Mutations in a minibinder designed against a bacterial flagellin N-methylase

Target, flagellin N-methylase: MMLKSGFDFGFDPGACADCGGRCCRGDSGYIWVNQREIQSIIRFLGANPIDFMEACIRRVDNRLSIGERQVGTGFQCVFLEMTPKARCRIYPVRPMQCRTFPFWDRYRNRPPKDECSGIREPA

Starting minibinder: NRTIEELAILGEPFPPQNSEKTKRVVRKVRKSPDPRKFLEDFAKERGFDEEIKNTLIKHFEKKGIVPPKN

Modelled complex:
Amino acid sequence: MMLKSGFDFGFDPGACADCGGRCCRGDSGYIWVNQREIQSIIRFLGANPIDFMEACIRRVDNRLSIGERQVGTGFQCVFLEMTPKARCRIYPVRPMQCRTFPFWDRYRNRPPKDECSGIREPA
Amino acid sequence: NRTIEELAILGEPFPPQNSEKTKRVVRKVRKSPDPRKFLEDFAKERGFDEEIKNTLIKHFEKKGIVPPKN
């Protein structure tokens, strides 16, 4: 179980195996990435950068975000695969924003239980 | 234990390869008198950093579209 100072909950990353990708779907949002993170993902996928930028990255003002696609009334990260089982296709190289979830400042006193099945009570 | 299905899933291309944008770039590179410089300028126009630029050029070298550096 992972703990972070200033948070009133713990996180079990083992829960991600059976989570169903809750943090990767829902309302439209942004997963901010820098070019180092983009290169790590390109290298992991063995992708051509032109195809990668076209399919996986959107520019929002002067920032870059991982893309999403609309599925029904919600949105999914382009790297969420639901079949045969929900998984992040880039989990080992996921951006820092995804690596630090659920320990974001806005959750210090309100753990994101609806978006993360790994939330645990601290010992 | 990885299975053949797991390896096939992990090996399936994503993003989709050979987009129309990539095809257009390939045609322009093939027509360029200096294919490597063309890709360097292309990367600069898109704001690619050095590592992404080198990955792009290496990809085109492996496809035989850009000759290897001497």

All structures and outcomes here are computed rather than measured, and real binding may differ.

1. The first design combines the binder mutations K21R, V25I and T55S, which are expected to hurt greatly. In the starting binder, Lys21 forms a salt bridge with target Glu54 and joins Val25 against target Ile50, while Thr55 hydrogen-bonds to target Gln39. The substitutions are conservative, yet the model finds no reliable complex, leaving the cause unclear. The starting binder remains the incumbent.

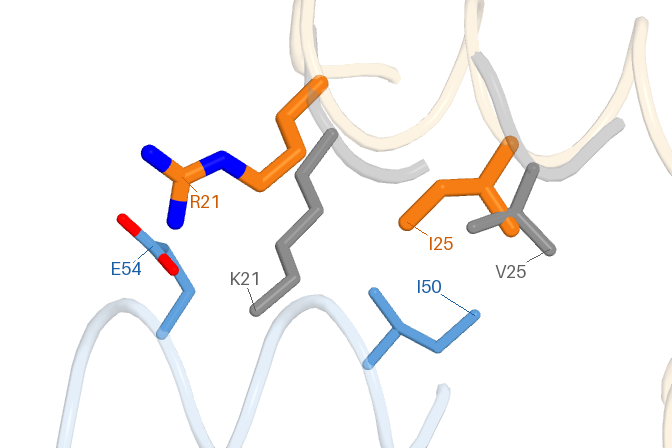
K21R and V25I near target Ile50 and Glu54, with the variant laid onto the earlier pose (old side chains gray, new ones orange, target residues blue). In every panel, a dashed line is a polar contact in that particular model; some don't hold up in repeat predictions, and the text doesn't count them.

2. With N18D and L56I, the binder underperforms in silico. Asp18 retains the backbone hydrogen bond to target Asp51, and Ile56 still rests on target Pro49 and Ile50. Elsewhere, new backbone hydrogen bonds form, but Lys21 leaves target Ile50, and Glu51 and Ile52 leave target Gln39. These losses may contribute, as may placing one carboxylate near another. The incumbent stands.

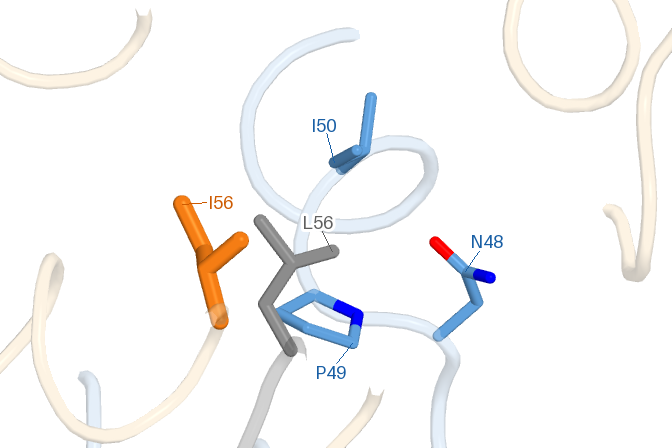
L56I beside target Asn48, Pro49 and Ile50.

3. E51D with L56F is computed to be strongly unfavorable, and neither is kept. In the incumbent, Glu51 lies against target Gln39, and Leu56 covers target Pro49 and Ile50. Aspartate has less reach, and a rigid ring may fit the leucine's space poorly, but the mutant cannot be placed reliably enough to check either idea.

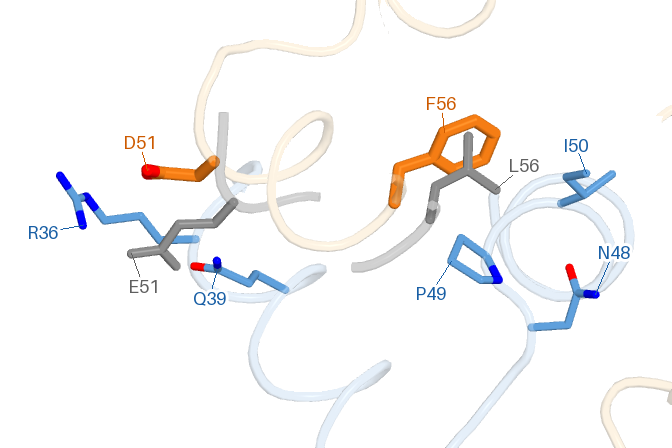
L56F and E51D with target Arg36, Gln39, Asn48, Pro49 and Ile50.

4. A design carrying I9Y, I52F and H59Y is less likely to bind, by the model, and is set aside. Ile9 has no consistent target partner, whereas Ile52 nestles among target Gln35, Ile38, Gln39 and Pro49, and His59 meets target Asn48. The mutant's position is uncertain. Crowding at the well-surrounded position 52 is one possible cause.

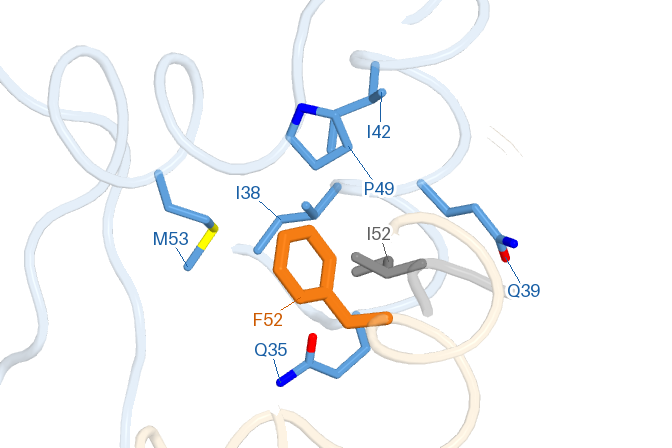
I52F among target Gln35, Ile38, Gln39, Ile42, Pro49 and Met53.

5. Together, E12L, P13Y and F48I are predicted to be severely damaging. Glu12 only grazes target Arg89 and Pro13 makes no lasting contact, while Phe48 leans on target Met53. No dependable complex emerges. Losing Pro13 could loosen the loop that presents binder Phe14 and Pro15, although the other mutations cannot be excluded. The incumbent is unchanged.

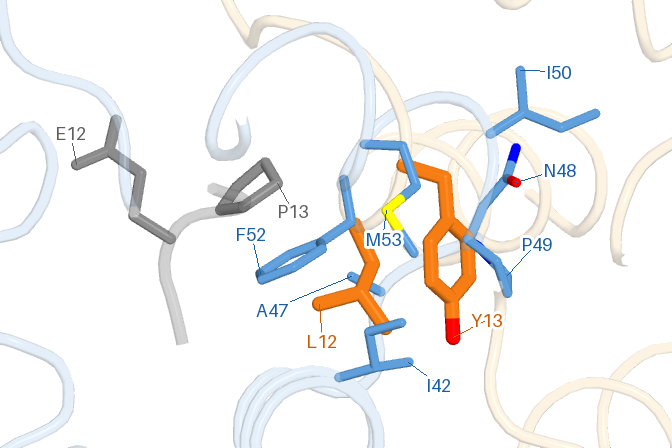
P13Y and E12L, with the variant laid onto the earlier pose and target residues including Ala47, Pro49, Ile50 and Phe52 drawn.

6. I9Q and P15Y give a design that underperforms by a wide margin in silico and is discarded. Ile9 lacks a regular partner, but Pro15 sits among target Ala47, Asp51, Phe52 and Cys56. Tyrosine is much larger and removes proline's backbone constraint, so it may not suit this recess. The model yields no trustworthy arrangement to confirm this.

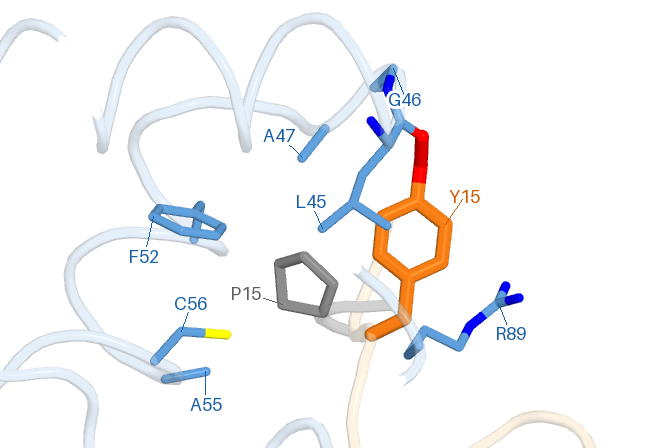
P15Y near target Leu45, Ala47, Phe52, Ala55 and Cys56.

7. The combination of N18L, V25I and I52M is expected to hurt substantially. The original residues contribute, respectively, a backbone hydrogen bond to target Asp51, contact with target Ile50, and packing around target Ile38 and Pro49. The mutant's binding mode is unresolved. V25I also occurs in design 1, but never alone, so its role is uncertain. The incumbent stays.

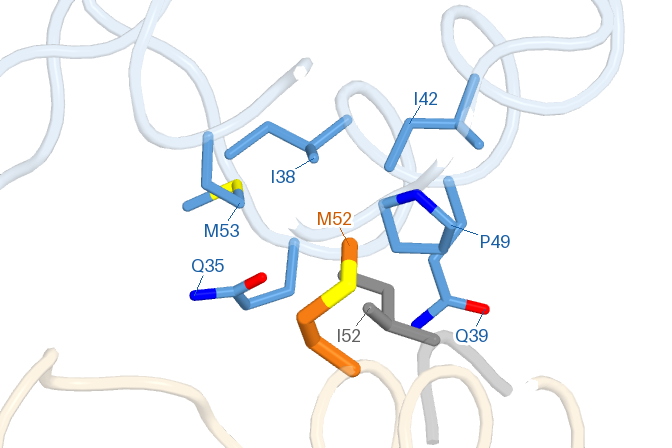
I52M surrounded by target Gln35, Ile38, Gln39, Ile42, Pro49 and Met53.

8. F48L and F60A are predicted to be tolerated, with about no net change. Leu48 keeps the contact with target Met53, while Ala60 only brushes the target Ile50 that Phe60 covered. The binder shifts: Asn18 and Ser19 lose their backbone hydrogen bonds to target Asp51, while Phe14, Pro15 and Val25 pick up target Leu45, Ala55 and Glu54, respectively. Gains and losses may cancel, and the incumbent is retained.

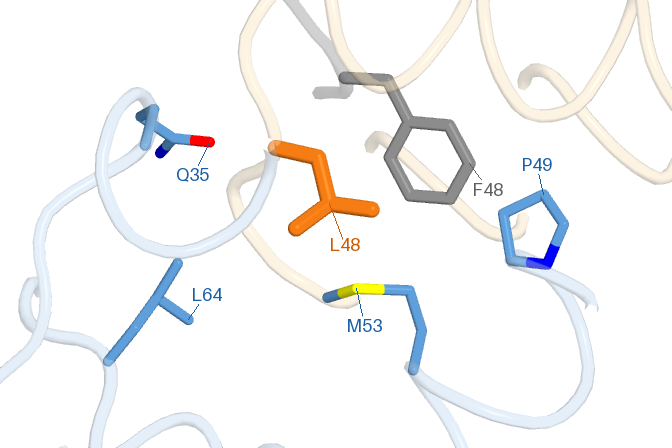
F48L with target Gln35, Pro49, Met53 and Leu64.

9. The set L10E, F14Y and L56A is computed to be unfavorable and is not adopted. Leu10 has no stable target contact, Phe14 lies against target Cys56, Val78, Phe79 and Arg89, and Leu56 meets target Pro49 and Ile50. Alanine would cover less of that nonpolar patch, but with no reliable placement for the mutant, this remains an inference.

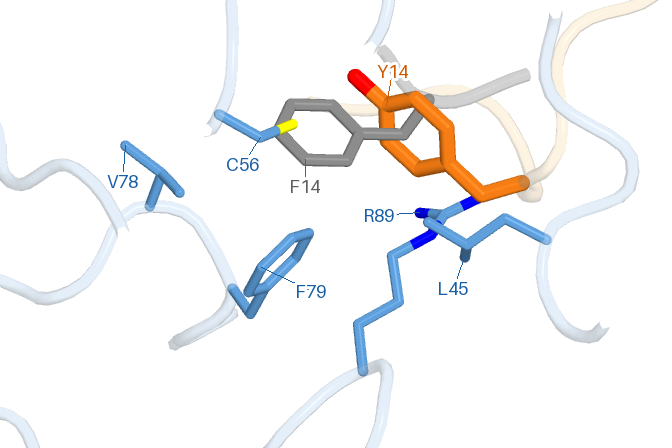
F14Y near target Leu45, Cys56, Val78, Phe79 and Arg89, with the variant laid onto the earlier pose.

10. With I4P, E5D and T55M, the design outperforms the incumbent in silico. Positions 4 and 5 have no persistent target contact before or after. Thr55 hydrogen-bonded to target Gln39 and touched Pro49, whereas Met55 extends to target Ile42, Arg43 and Gly46. Binder Arg46 and Asp49 also gain backbone hydrogen bonds to target Gln35 and Gln39, respectively. The reach of a flexible, nonpolar side chain plausibly helps, although T55M is not isolated. All three mutations enter the new incumbent.

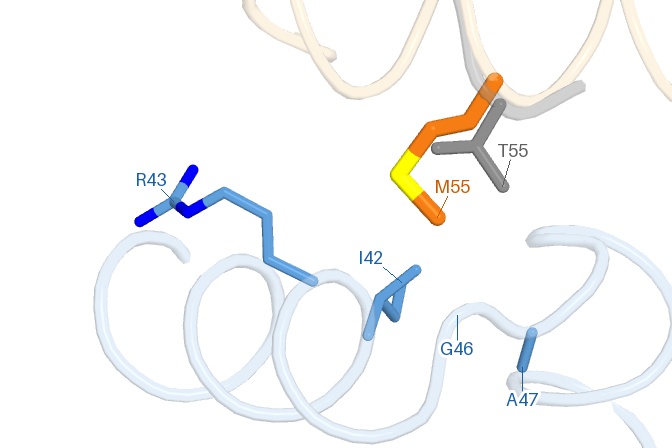
T55M against target Ile42, Arg43, Gly46 and Ala47, with the old binder laid onto the new pose.

11. Adding R46Q and F48W is predicted to be advantageous. Gln46 gives up the backbone hydrogen bond that Arg46 made to target Gln35, and Gly47 loses its bond there too. However, where Phe48 rested only on target Pro49, Trp48 spans Gln39, Pro49 and Ile50. The broader indole ring may more than repay the lost bonds, though R46Q could also contribute. This design becomes the incumbent.

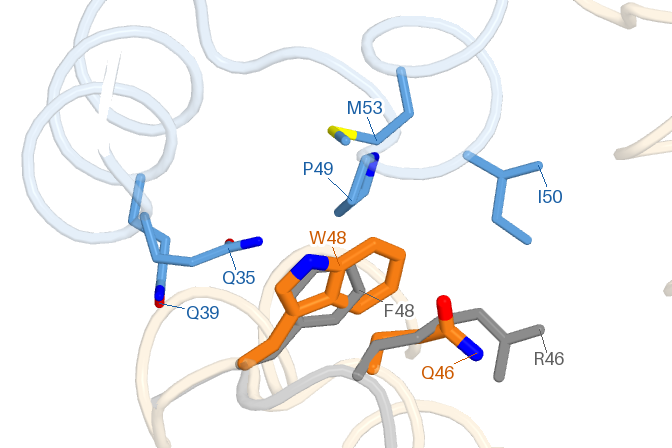
F48W and R46Q with target Gln35, Gln39, Pro49, Ile50 and Met53.

12. T3E and N18H make the binder far less likely to bind, by the model. In the incumbent, the N-terminal segment now reaches the target, with Thr3 against target Arg69 and Asp5 hydrogen-bonded to the backbone of target Met82 and Thr83. The mutant shifts and loses these contacts, even though glutamate could in principle pair with arginine. His18 also barely reaches target Asp51, to which Asn18 made a backbone hydrogen bond. Either loss could matter, and neither mutation is kept.

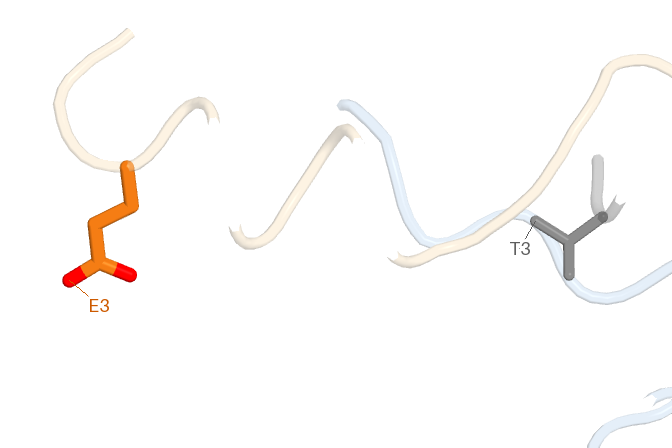
T3E, with the old binder laid onto the new pose and no target residue near enough to draw.

13. The mutations F14Y, W48Y and M55W are together expected to hurt. Tyr14 preserves the phenylalanine's packing and adds a hydrogen bond to the backbone of target Ala55. Trp55 keeps target Ile42 and Arg43 and bonds to the backbone of target Ala47. Tyr48 holds target Pro49 and gains Met53 but loses Gln39 and Ile50, and binder Asp49 loses a salt bridge with target Arg43. The new hydrogen bonds apparently do not compensate, and the incumbent stands.

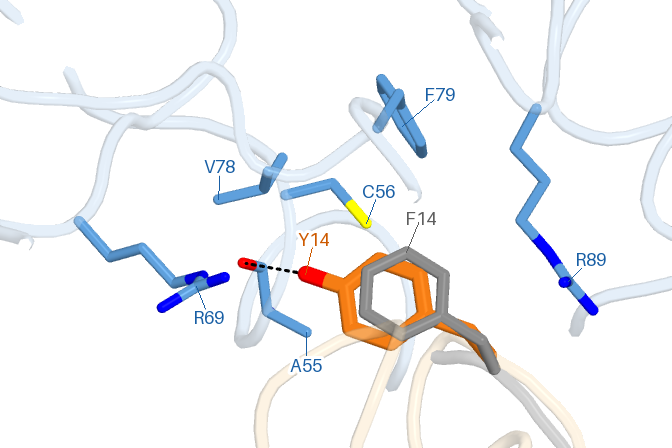
F14Y with target Ala55, Cys56, Arg69, Val78, Phe79 and Arg89.

14. A design with T3S, E51G and H59D is computed to be favorable. Ser3 stays against target Arg69. Gly51 forfeits the salt bridge between Glu51 and target Arg43, and Asp59 hydrogen-bonds to target Asn48, replacing the bonds from His59 to the backbone of target Gly46 and Asn48. Trp48 trades target Gln39 for Met53, while Gly47 and Asp49 regain backbone hydrogen bonds to target Gln35. Smaller side chains may let the binder seat better, but the contacts do not clearly explain the gain. All three mutations join the incumbent.

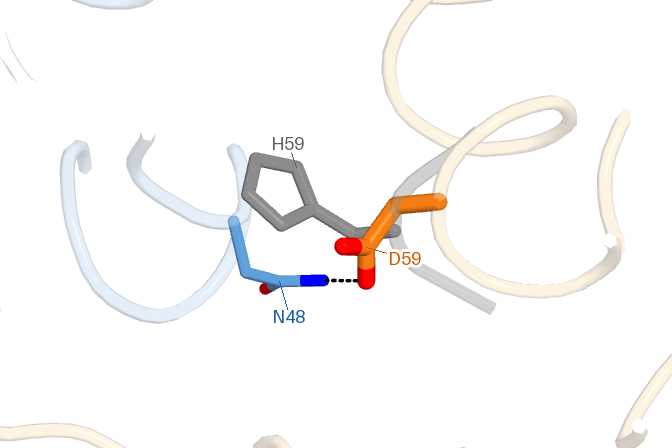
H59D beside target Asn48, with the old binder laid onto the new pose.

15. Introducing D5I, S19R and G51Q is predicted to be highly damaging. Ile5 has no carboxylate to accept hydrogen bonds from the backbone of target Met82 and Thr83, and it loses steady contact with the target. Arg19 replaces the hydrogen bonds from Ser19 to target Asp51 with a salt bridge, and Gln51 reaches target Arg43. However, Phe14 leaves target Val78, and Pro15 leaves target Ala47 and Asp51, suggesting that the bulky arginine may disturb the loop. The incumbent is retained.

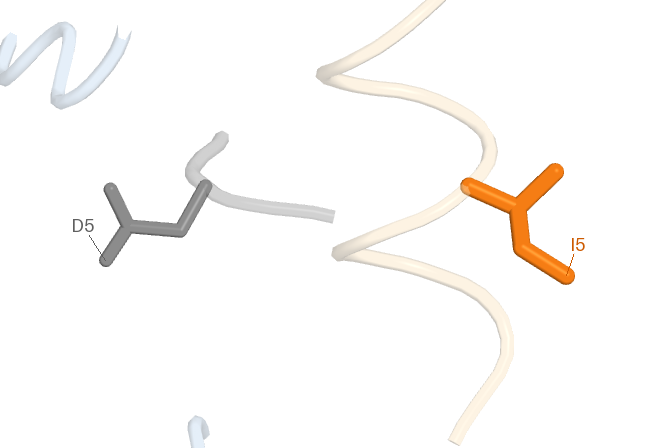
D5I, with the old binder laid onto the new pose and no target residue within drawing distance.

16. With S3N, V25D and W48F, the design underperforms markedly in silico and is dropped. In the incumbent, Ser3 touches target Arg69, Val25 meets target Ile50, and Trp48 covers target Pro49, Ile50 and Met53. No credible complex is obtained. Phenylalanine served at position 48 in earlier incumbents, so a charge beside the nonpolar Ile50 is the stronger suspect, though unproven.

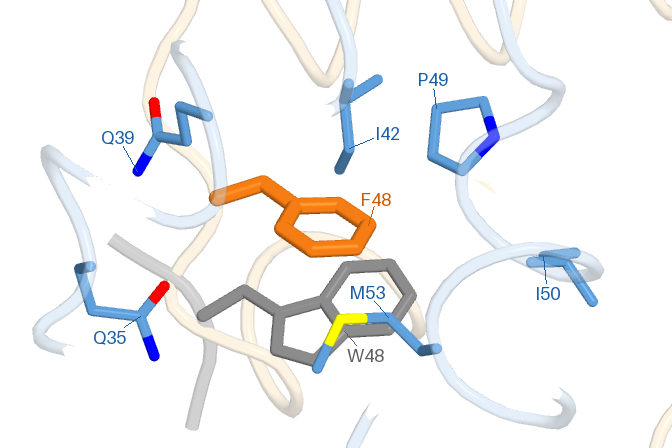
W48F with target Gln35, Gln39, Ile42, Pro49, Ile50 and Met53.

Design 14 is the best overall. It carries T3S, I4P, E5D, R46Q, F48W, E51G, T55M and H59D, far outperforms the starting binder in silico, and has a confidently modelled interface.

Final minibinder: NRSPDELAILGEPFPPQNSEKTKRVVRKVRKSPDPRKFLEDFAKEQGWDEGIKNMLIKDFEKKGIVPPKN

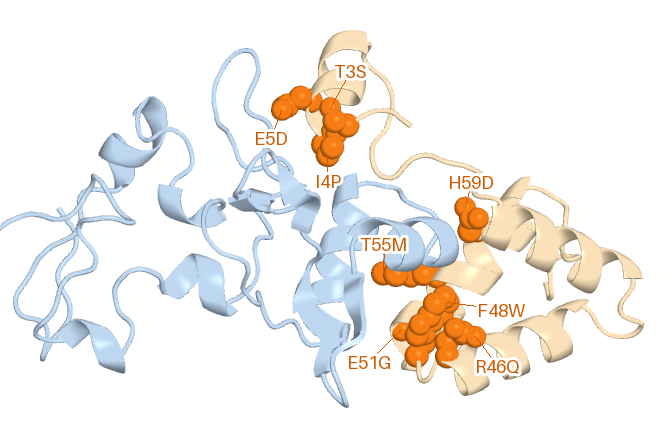
The final complex, with the target pale blue, the binder pale orange and side chains that differ from the start as orange spheres.

The predictions favor broad nonpolar coverage of target Pro49 and Ile50, supplied by binder Val25, Phe42, Trp48, Ile52 and Leu56. Tryptophan at 48 and a long, flexible methionine at 55, reaching target Ile42 and Arg43, each accompany a gain. In the binder's loop, Phe14 and the compact Pro15 fit a second patch formed by target Phe52, Cys56, Val78 and Phe79.

Around this packing, the model prefers small polar residues: Asn18, Ser19 and Thr22 at target Asp51, Asp59 at target Asn48, Ser3 against target Arg69, and Asp5 at the backbone of target Met82 and Thr83. The backbone of binder Gly47 and Asp49 holds target Gln35.

The predictions argue against bulky residues at binder positions 15 and 19, a charge at 25, a nonpolar residue at 5, and replacing Asn18, Ile52 or Leu56, even conservatively. An extra salt bridge or hydrogen bond does not ensure a better outcome. Because every design changes several residues, these preferences remain inferences about individual positions.